The binder covers a patch of strands and adjoining loops on a YopX protein domain-containing protein from Acidaminococcus, where aromatic side chains lie among charged ones.

Target sequence: MQQGLYRGFCRKCGVWVEGNLIQGFHGEKYILDNDPDDDYYHGLHPVAPESVGKYSGFDTLGETLYGGDICKDQNGYMGLVLYNKESGTWVWIREDGEIYRLADVFNNLAFYDTLFEESEEGPTSKLIKSLMEKGILEDVTEGGEQ

Starting antibody Fv: VH: DVQLQESGPSLVKPSQTLSLTCSVTGDSVISGVWSWIRKFPGNRLEYMGYVTSYGNTDYNPSLKSRISITRDTSKNQYYLDLNSVTTEDTATYYCANRFLEYWGQGTLVTVSA VL: DIVLTQSPATLSVTPGNSVSLSCRASQSVGNALHWYQQKSHESPRLLIKAAKTLESGIPSRFSGSGSGTDFTLSINSVETEDFGMYFCQQDKLFKTTFGGGTKLEIK

Binder residues are marked VH or VL, and unmarked residues belong to the target. Numbering is sequential along each chain. All structures and effects come from computation, not experiment. Each trial modifies the reference, the best design so far.

## Trial 1: VH Y102A

Problem: VH Tyr102, in CDR-H3, only grazes Tyr112 and Pro123. What does VH Y102A do?

Solution: Predicted affinity decreases sharply, and the binder cannot be placed reliably. Such faint contacts do not explain this; the ring may support the loop itself.

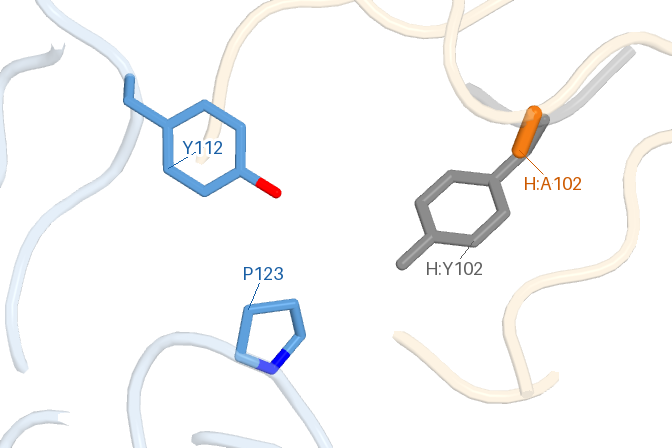
VH Y102A near Tyr112 and Pro123, with old side chain gray, new orange and target blue. Only one of the repeated predictions is pictured each time, with dashes for its possible hydrogen bonds; the description keeps to bonds found in a majority of the models.

## Trial 2: VH R98Y and F99Q

Problem: In CDR-H3, VH Arg98 forms a salt bridge with Glu63 and hydrogen-bonds to the Phe111 backbone. VH Phe99 rests against Lys72, Ala110 and Tyr112. What follows from VH R98Y with F99Q?

Solution: The pair is predicted to destabilize the complex greatly, leaving no dependable binding mode. Losing the charge, the nonpolar ring or both could be responsible.

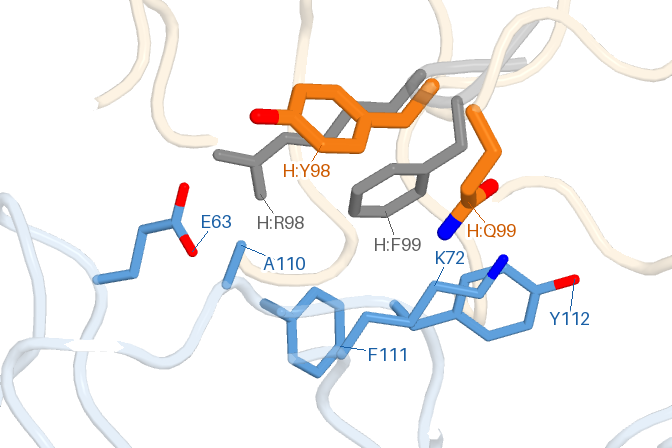
VH R98Y and F99Q overlaid on the earlier pose, near Glu63, Lys72 and Tyr112.

## Trial 3: VH N56Q and VL K92L

Problem: VH Asn56 in CDR-H2 brushes Gly62, and VL Lys92 in CDR-L3 brushes Gln74. How do VH N56Q and VL K92L fare together?

Solution: They are predicted to improve binding, and both enter the reference. VH Gln56 reaches Glu63, while VL Leu92 still just skims Gln74. Elsewhere, VH Ser31 gains a hydrogen bond to Glu118, VH Thr52 meets Phe111 and VH Tyr54 meets Tyr66. The fit seems closer, though neither change can be credited alone.

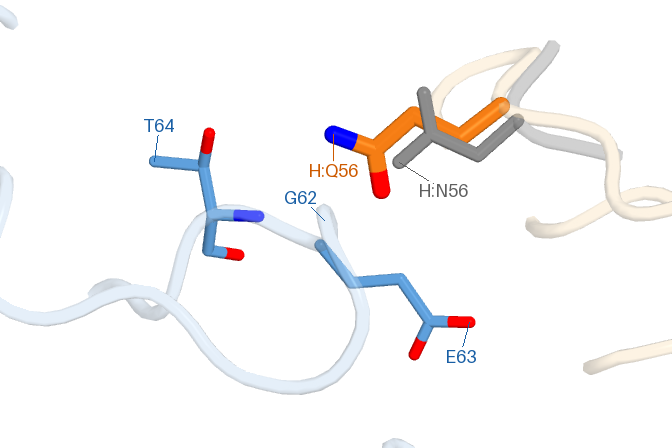
VH N56Q beside Gly62, Glu63 and Thr64.

## Trial 4: VH I30R

Problem: VH Ile30, in CDR-H1, nestles against Phe9, Trp16 and Phe116, and its backbone hydrogen-bonds to Trp16. How does VH I30R affect binding?

Solution: It is predicted to weaken binding greatly. The arginine keeps the backbone bond and pairs with Glu117, but lies against only Phe9 and approaches the positive Arg11. VH Ser31 also loses its bond to Glu118. This aromatic cluster probably prefers an uncharged, hydrophobic partner.

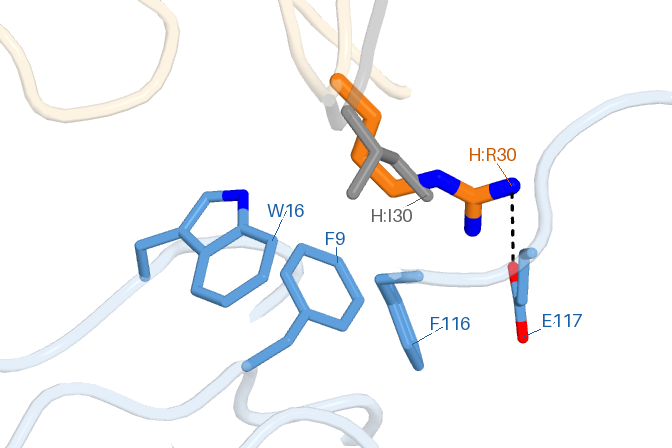
VH I30R with Phe9, Trp16, Phe116 and Glu117.

## Trial 5: VL L93Y and F94M

Problem: In CDR-L3, the VL Leu93 backbone hydrogen-bonds to Gln74, while VL Phe94 contacts Leu61, Gln74, Leu109 and Ala110. What comes of VL L93Y with F94M?

Solution: Predicted affinity decreases. The tyrosine touches Leu61 but loses the backbone bond, and the methionine retains only Leu61 and Ala110. VH contacts with Glu63, Phe111 and Tyr112 also thin out, suggesting that the pair shifts how the Fv sits.

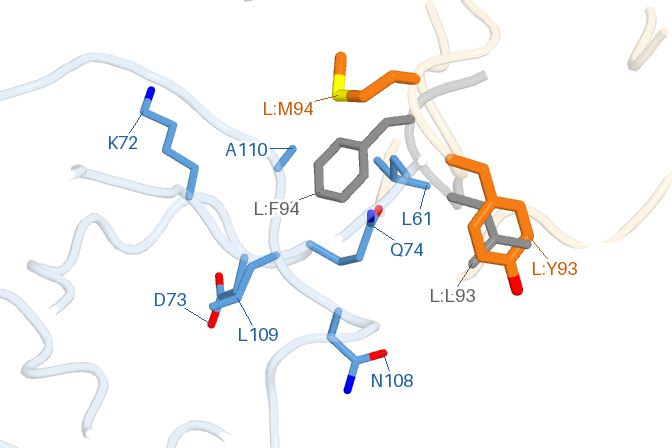
VL L93Y and F94M near Leu61, Gln74, Leu109 and Ala110.

## Trial 6: VH V33I and T52R

Problem: VH Val33 in CDR-H1 lies against Phe111 and Tyr112, and VH Thr52 in CDR-H2 against Phe111. What happens with VH V33I and T52R?

Solution: Together they are predicted to impair binding severely, and no convincing arrangement emerges. Both replacements are larger, so crowding around Phe111 is plausible, though either could be the cause.

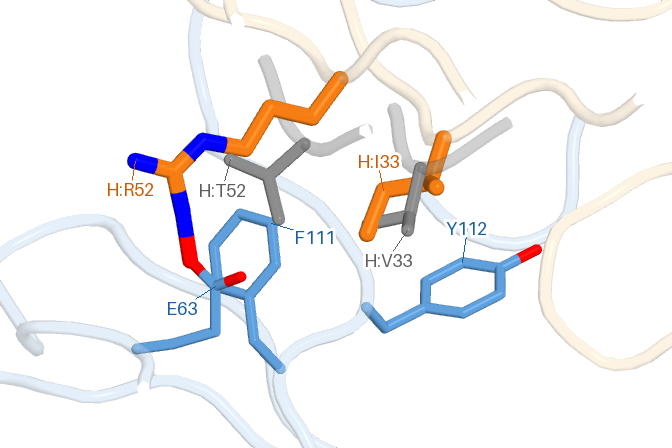
VH V33I and T52R with Glu63, Phe111 and Tyr112.

## Trial 7: VH S31R

Problem: VH Ser31, in CDR-H1, hydrogen-bonds to Asp113 and Glu118 and shares a backbone bond with Thr114. What is the effect of VH S31R?

Solution: This change is predicted to stabilize the complex and is carried forward. The arginine forms salt bridges with Asp113 and Glu118, bonds to the Phe116 backbone and lies along Phe116 and Glu118. VH Asp1 and VH Asp27 no longer sit near like charges, although VH Ile30 loses its packing against Trp16. A long, positive side chain apparently suits this acidic stretch, just one position from where arginine fares poorly.

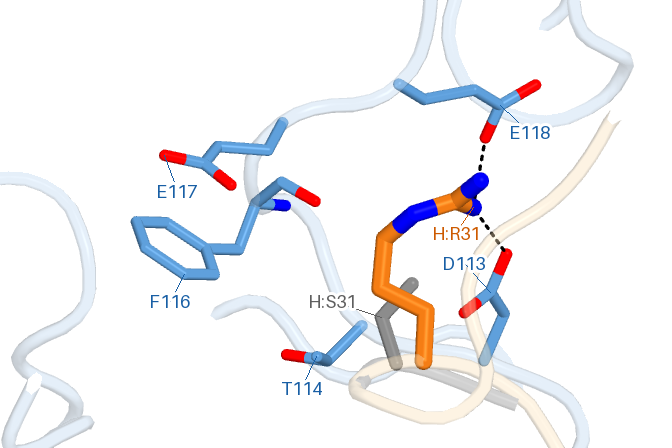
VH S31R among Asp113, Phe116 and Glu118.

## Trial 8: VH Y50V and R98W

Problem: VH Tyr50 in CDR-H2 hydrogen-bonds to Glu63, while VH Arg98 engages Glu63 and the Phe111 backbone. How does the complex respond to VH Y50V with R98W?

Solution: Predicted affinity decreases steeply, and the binder's position becomes uncertain. Removing both polar partners of Glu63 may leave its charge unsatisfied, but the two effects cannot be separated.

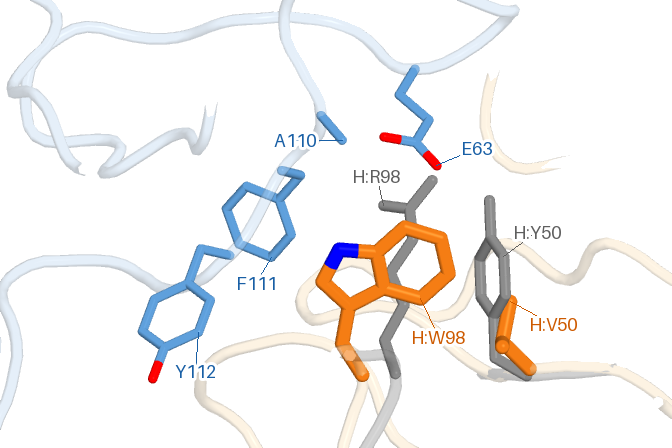
VH Y50V and R98W overlaid on the earlier pose, near Glu63 and Phe111.

## Trial 9: VH F99W

Problem: VH Phe99 sits against Lys72, Ala110 and Tyr112. What does the larger ring of VH F99W bring?

Solution: It is predicted to weaken binding. Tryptophan touches the same residues, and VH Val33 gains contact with Tyr112, so the contacts offer no explanation. The bulkier ring may fit less comfortably.

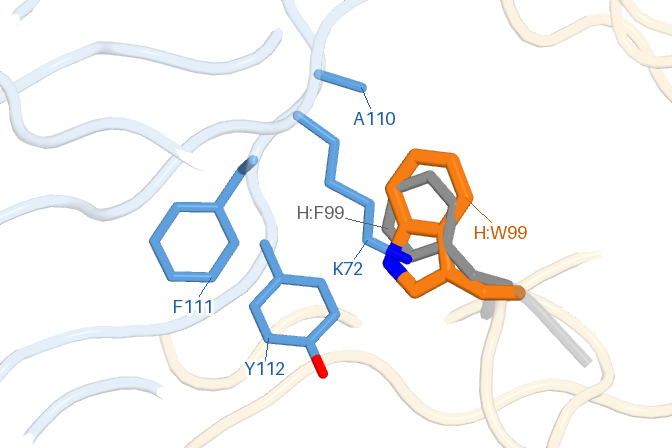
VH F99W against Lys72, Ala110 and Tyr112.

## Trial 10: VH R98V

Problem: VH Arg98 links Glu63 to the Phe111 backbone. What results from VH R98V alone?

Solution: The change is predicted to destabilize the complex greatly, with no trustworthy placement. Valine offers neither charge nor a side-chain hydrogen bond. This isolates the arginine's importance, and its loss may also account for trials 2 and 8.

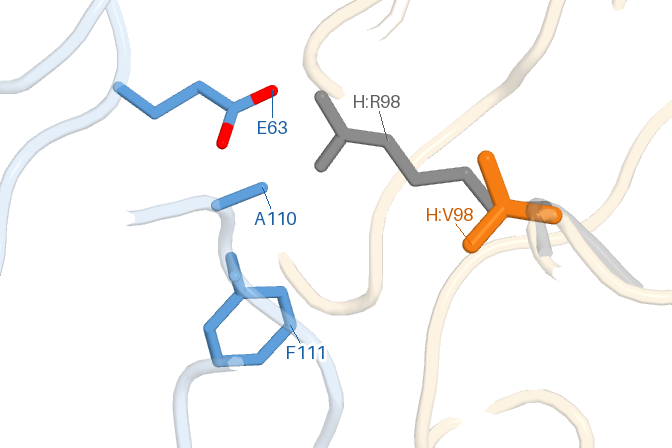
VH R98V overlaid on the earlier pose, near Glu63, Ala110 and Phe111.

## Trial 11: VL L92P

Problem: VL Leu92 makes only glancing contact with Gln74. How does VL L92P fare?

Solution: Predicted affinity increases, and the proline joins the reference. It only grazes Leu61, but VL Leu93 now leans against Gln74 and Asn108, giving up its backbone bond to Gln74. VL Phe94 leaves Leu61, and VH Arg31 loses its salt bridge with Glu118. Proline restricts the backbone, so it probably acts by reshaping CDR-L3.

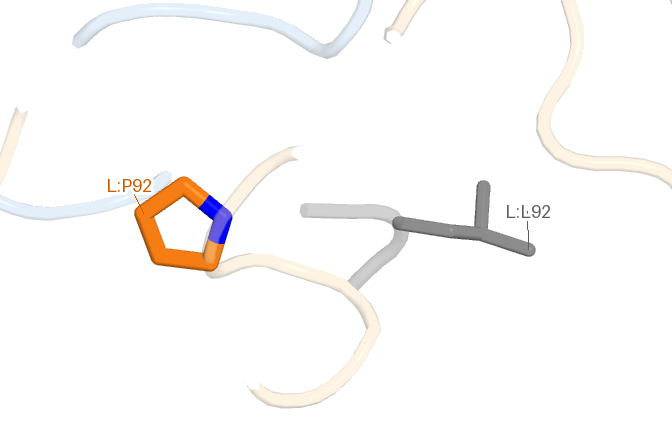
VL L92P, with the old binder overlaid on the new pose and no target residue close enough to draw.

## Trial 12: VH E101I

Problem: VH Glu101, in CDR-H3, forms a salt bridge with Lys72 and both touches and hydrogen-bonds to Tyr112. What does VH E101I do?

Solution: It is predicted to impair binding greatly. Isoleucine scarcely reaches Lys72 and loses Tyr112, while VH Tyr54 slips off Tyr66. The carboxylate likely matters because it serves both the lysine and the tyrosine.

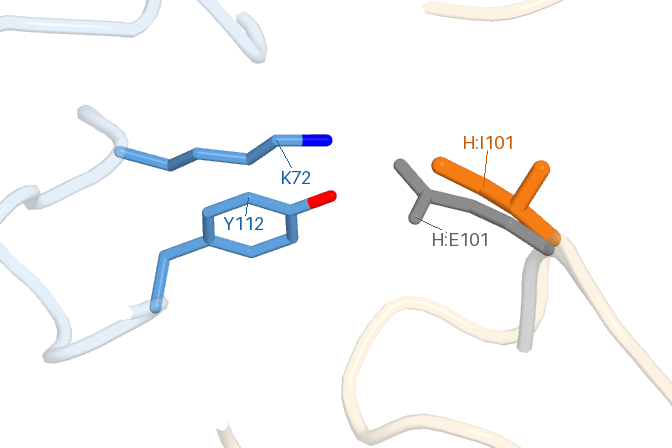
VH E101I beside Lys72 and Tyr112.

## Trial 13: VL F94W

Problem: VL Phe94 now merely brushes Gln74. What follows from VL F94W?

Solution: Predicted affinity is essentially unchanged, and the reference stands. Tryptophan reaches Leu61, but this position appears to contribute little in the proline-containing loop.

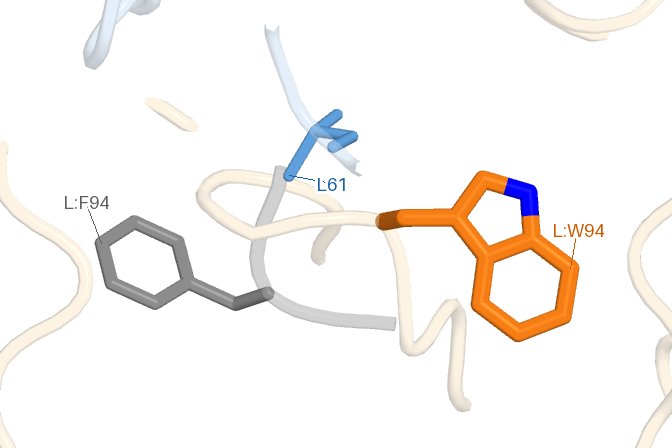
VL F94W near Leu61, with the old binder overlaid on the new pose.

## Trial 14: VH E101Y and VL N31R

Problem: VH Glu101 engages Lys72 and Tyr112, and VL Asn31 in CDR-L1 hydrogen-bonds to Asn75. What comes of VH E101Y with VL N31R?

Solution: The pair is predicted to weaken binding drastically, and no reliable complex is obtained. Given trial 12, losing the glutamate could suffice; the arginine's own effect is unknown.

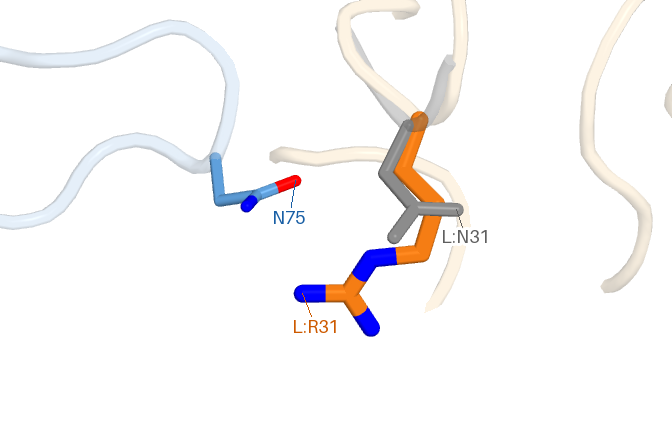
VL N31R overlaid on the earlier pose, near Asn75.

## Trial 15: VH R31S and Y54R

Problem: VH Arg31 pairs with Asp113 and lies along Phe116, Glu117 and Glu118. VH Tyr54, in CDR-H2, hydrogen-bonds to Arg7, Asp69 and Thr114 and also contacts Trp16, Tyr66 and Phe111. How do VH R31S and Y54R affect binding?

Solution: Predicted affinity decreases greatly. The serine bonds to Asp113 and Glu118, but reverses the helpful change of trial 7. VH Arg54 pairs with Glu18 and keeps Trp16 and Tyr66, yet lacks the tyrosine's hydrogen bonds, and VH Thr52 leaves Phe111. Both changes probably contribute.

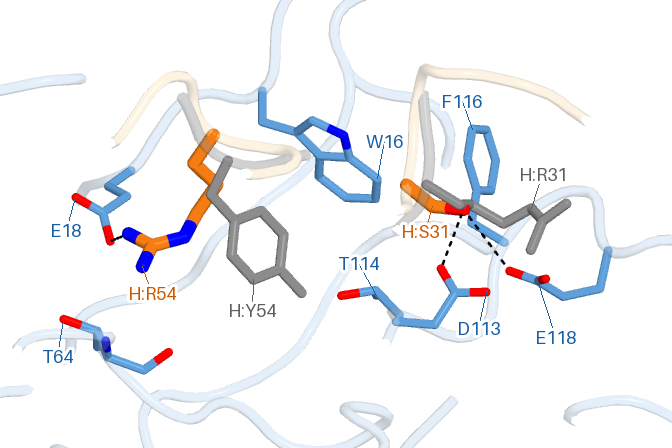
VH R31S and Y54R with Trp16, Glu18, Asp113 and Glu118.

## Trial 16: VL N31Y

Problem: VL Asn31 hydrogen-bonds to Asn75. What is the effect of VL N31Y?

Solution: Predicted binding stays about level, so the reference is kept. The tyrosine rests against Asn75, apparently trading a hydrogen bond for packing of similar value.

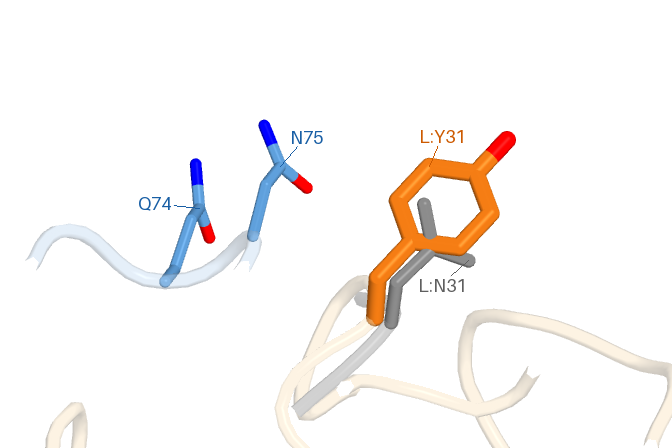
VL N31Y near Gln74 and Asn75.

## What the predictions favor

The best design is the reference from trial 11, carrying VH S31R, VH N56Q and VL K92P. It is predicted to bind far more strongly than the start, with a confidently modelled interface.

Final sequence: VH: DVQLQESGPSLVKPSQTLSLTCSVTGDSVIRGVWSWIRKFPGNRLEYMGYVTSYGQTDYNPSLKSRISITRDTSKNQYYLDLNSVTTEDTATYYCANRFLEYWGQGTLVTVSA VL: DIVLTQSPATLSVTPGNSVSLSCRASQSVGNALHWYQQKSHESPRLLIKAAKTLESGIPSRFSGSGSGTDFTLSINSVETEDFGMYFCQQDPLFKTTFGGGTKLEIK

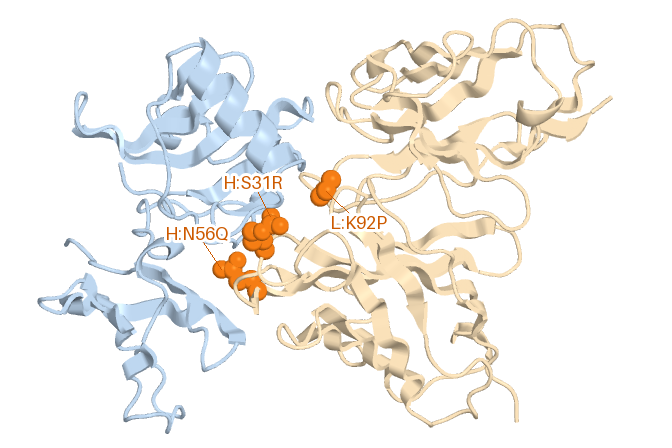
The final complex, with target pale blue, binder pale orange and changed side chains as orange spheres.

The predictions favor charges matched to their partners: VH Arg98 for Glu63, VH Glu101 for Lys72 and Tyr112, and VH Arg31 for the acidic stretch around Asp113. They favor a hydrophobic residue at VH 30 against Phe9 and Phe116, and phenylalanine over tryptophan at VH 99. On VL, proline at 92 appears to help seat VL Leu93 against Gln74 and Asn108, while VL 31 and VL 94 accept the larger rings tried.

The evidence for keeping VH Tyr50, VH Tyr54 and the compact VH Val33 and VH Thr52 is less direct, since these change only in pairs. The predictions argue against removing the CDR-H3 charges, putting arginine into the aromatic cluster, or trimming VH Tyr102, however little of the target it touches.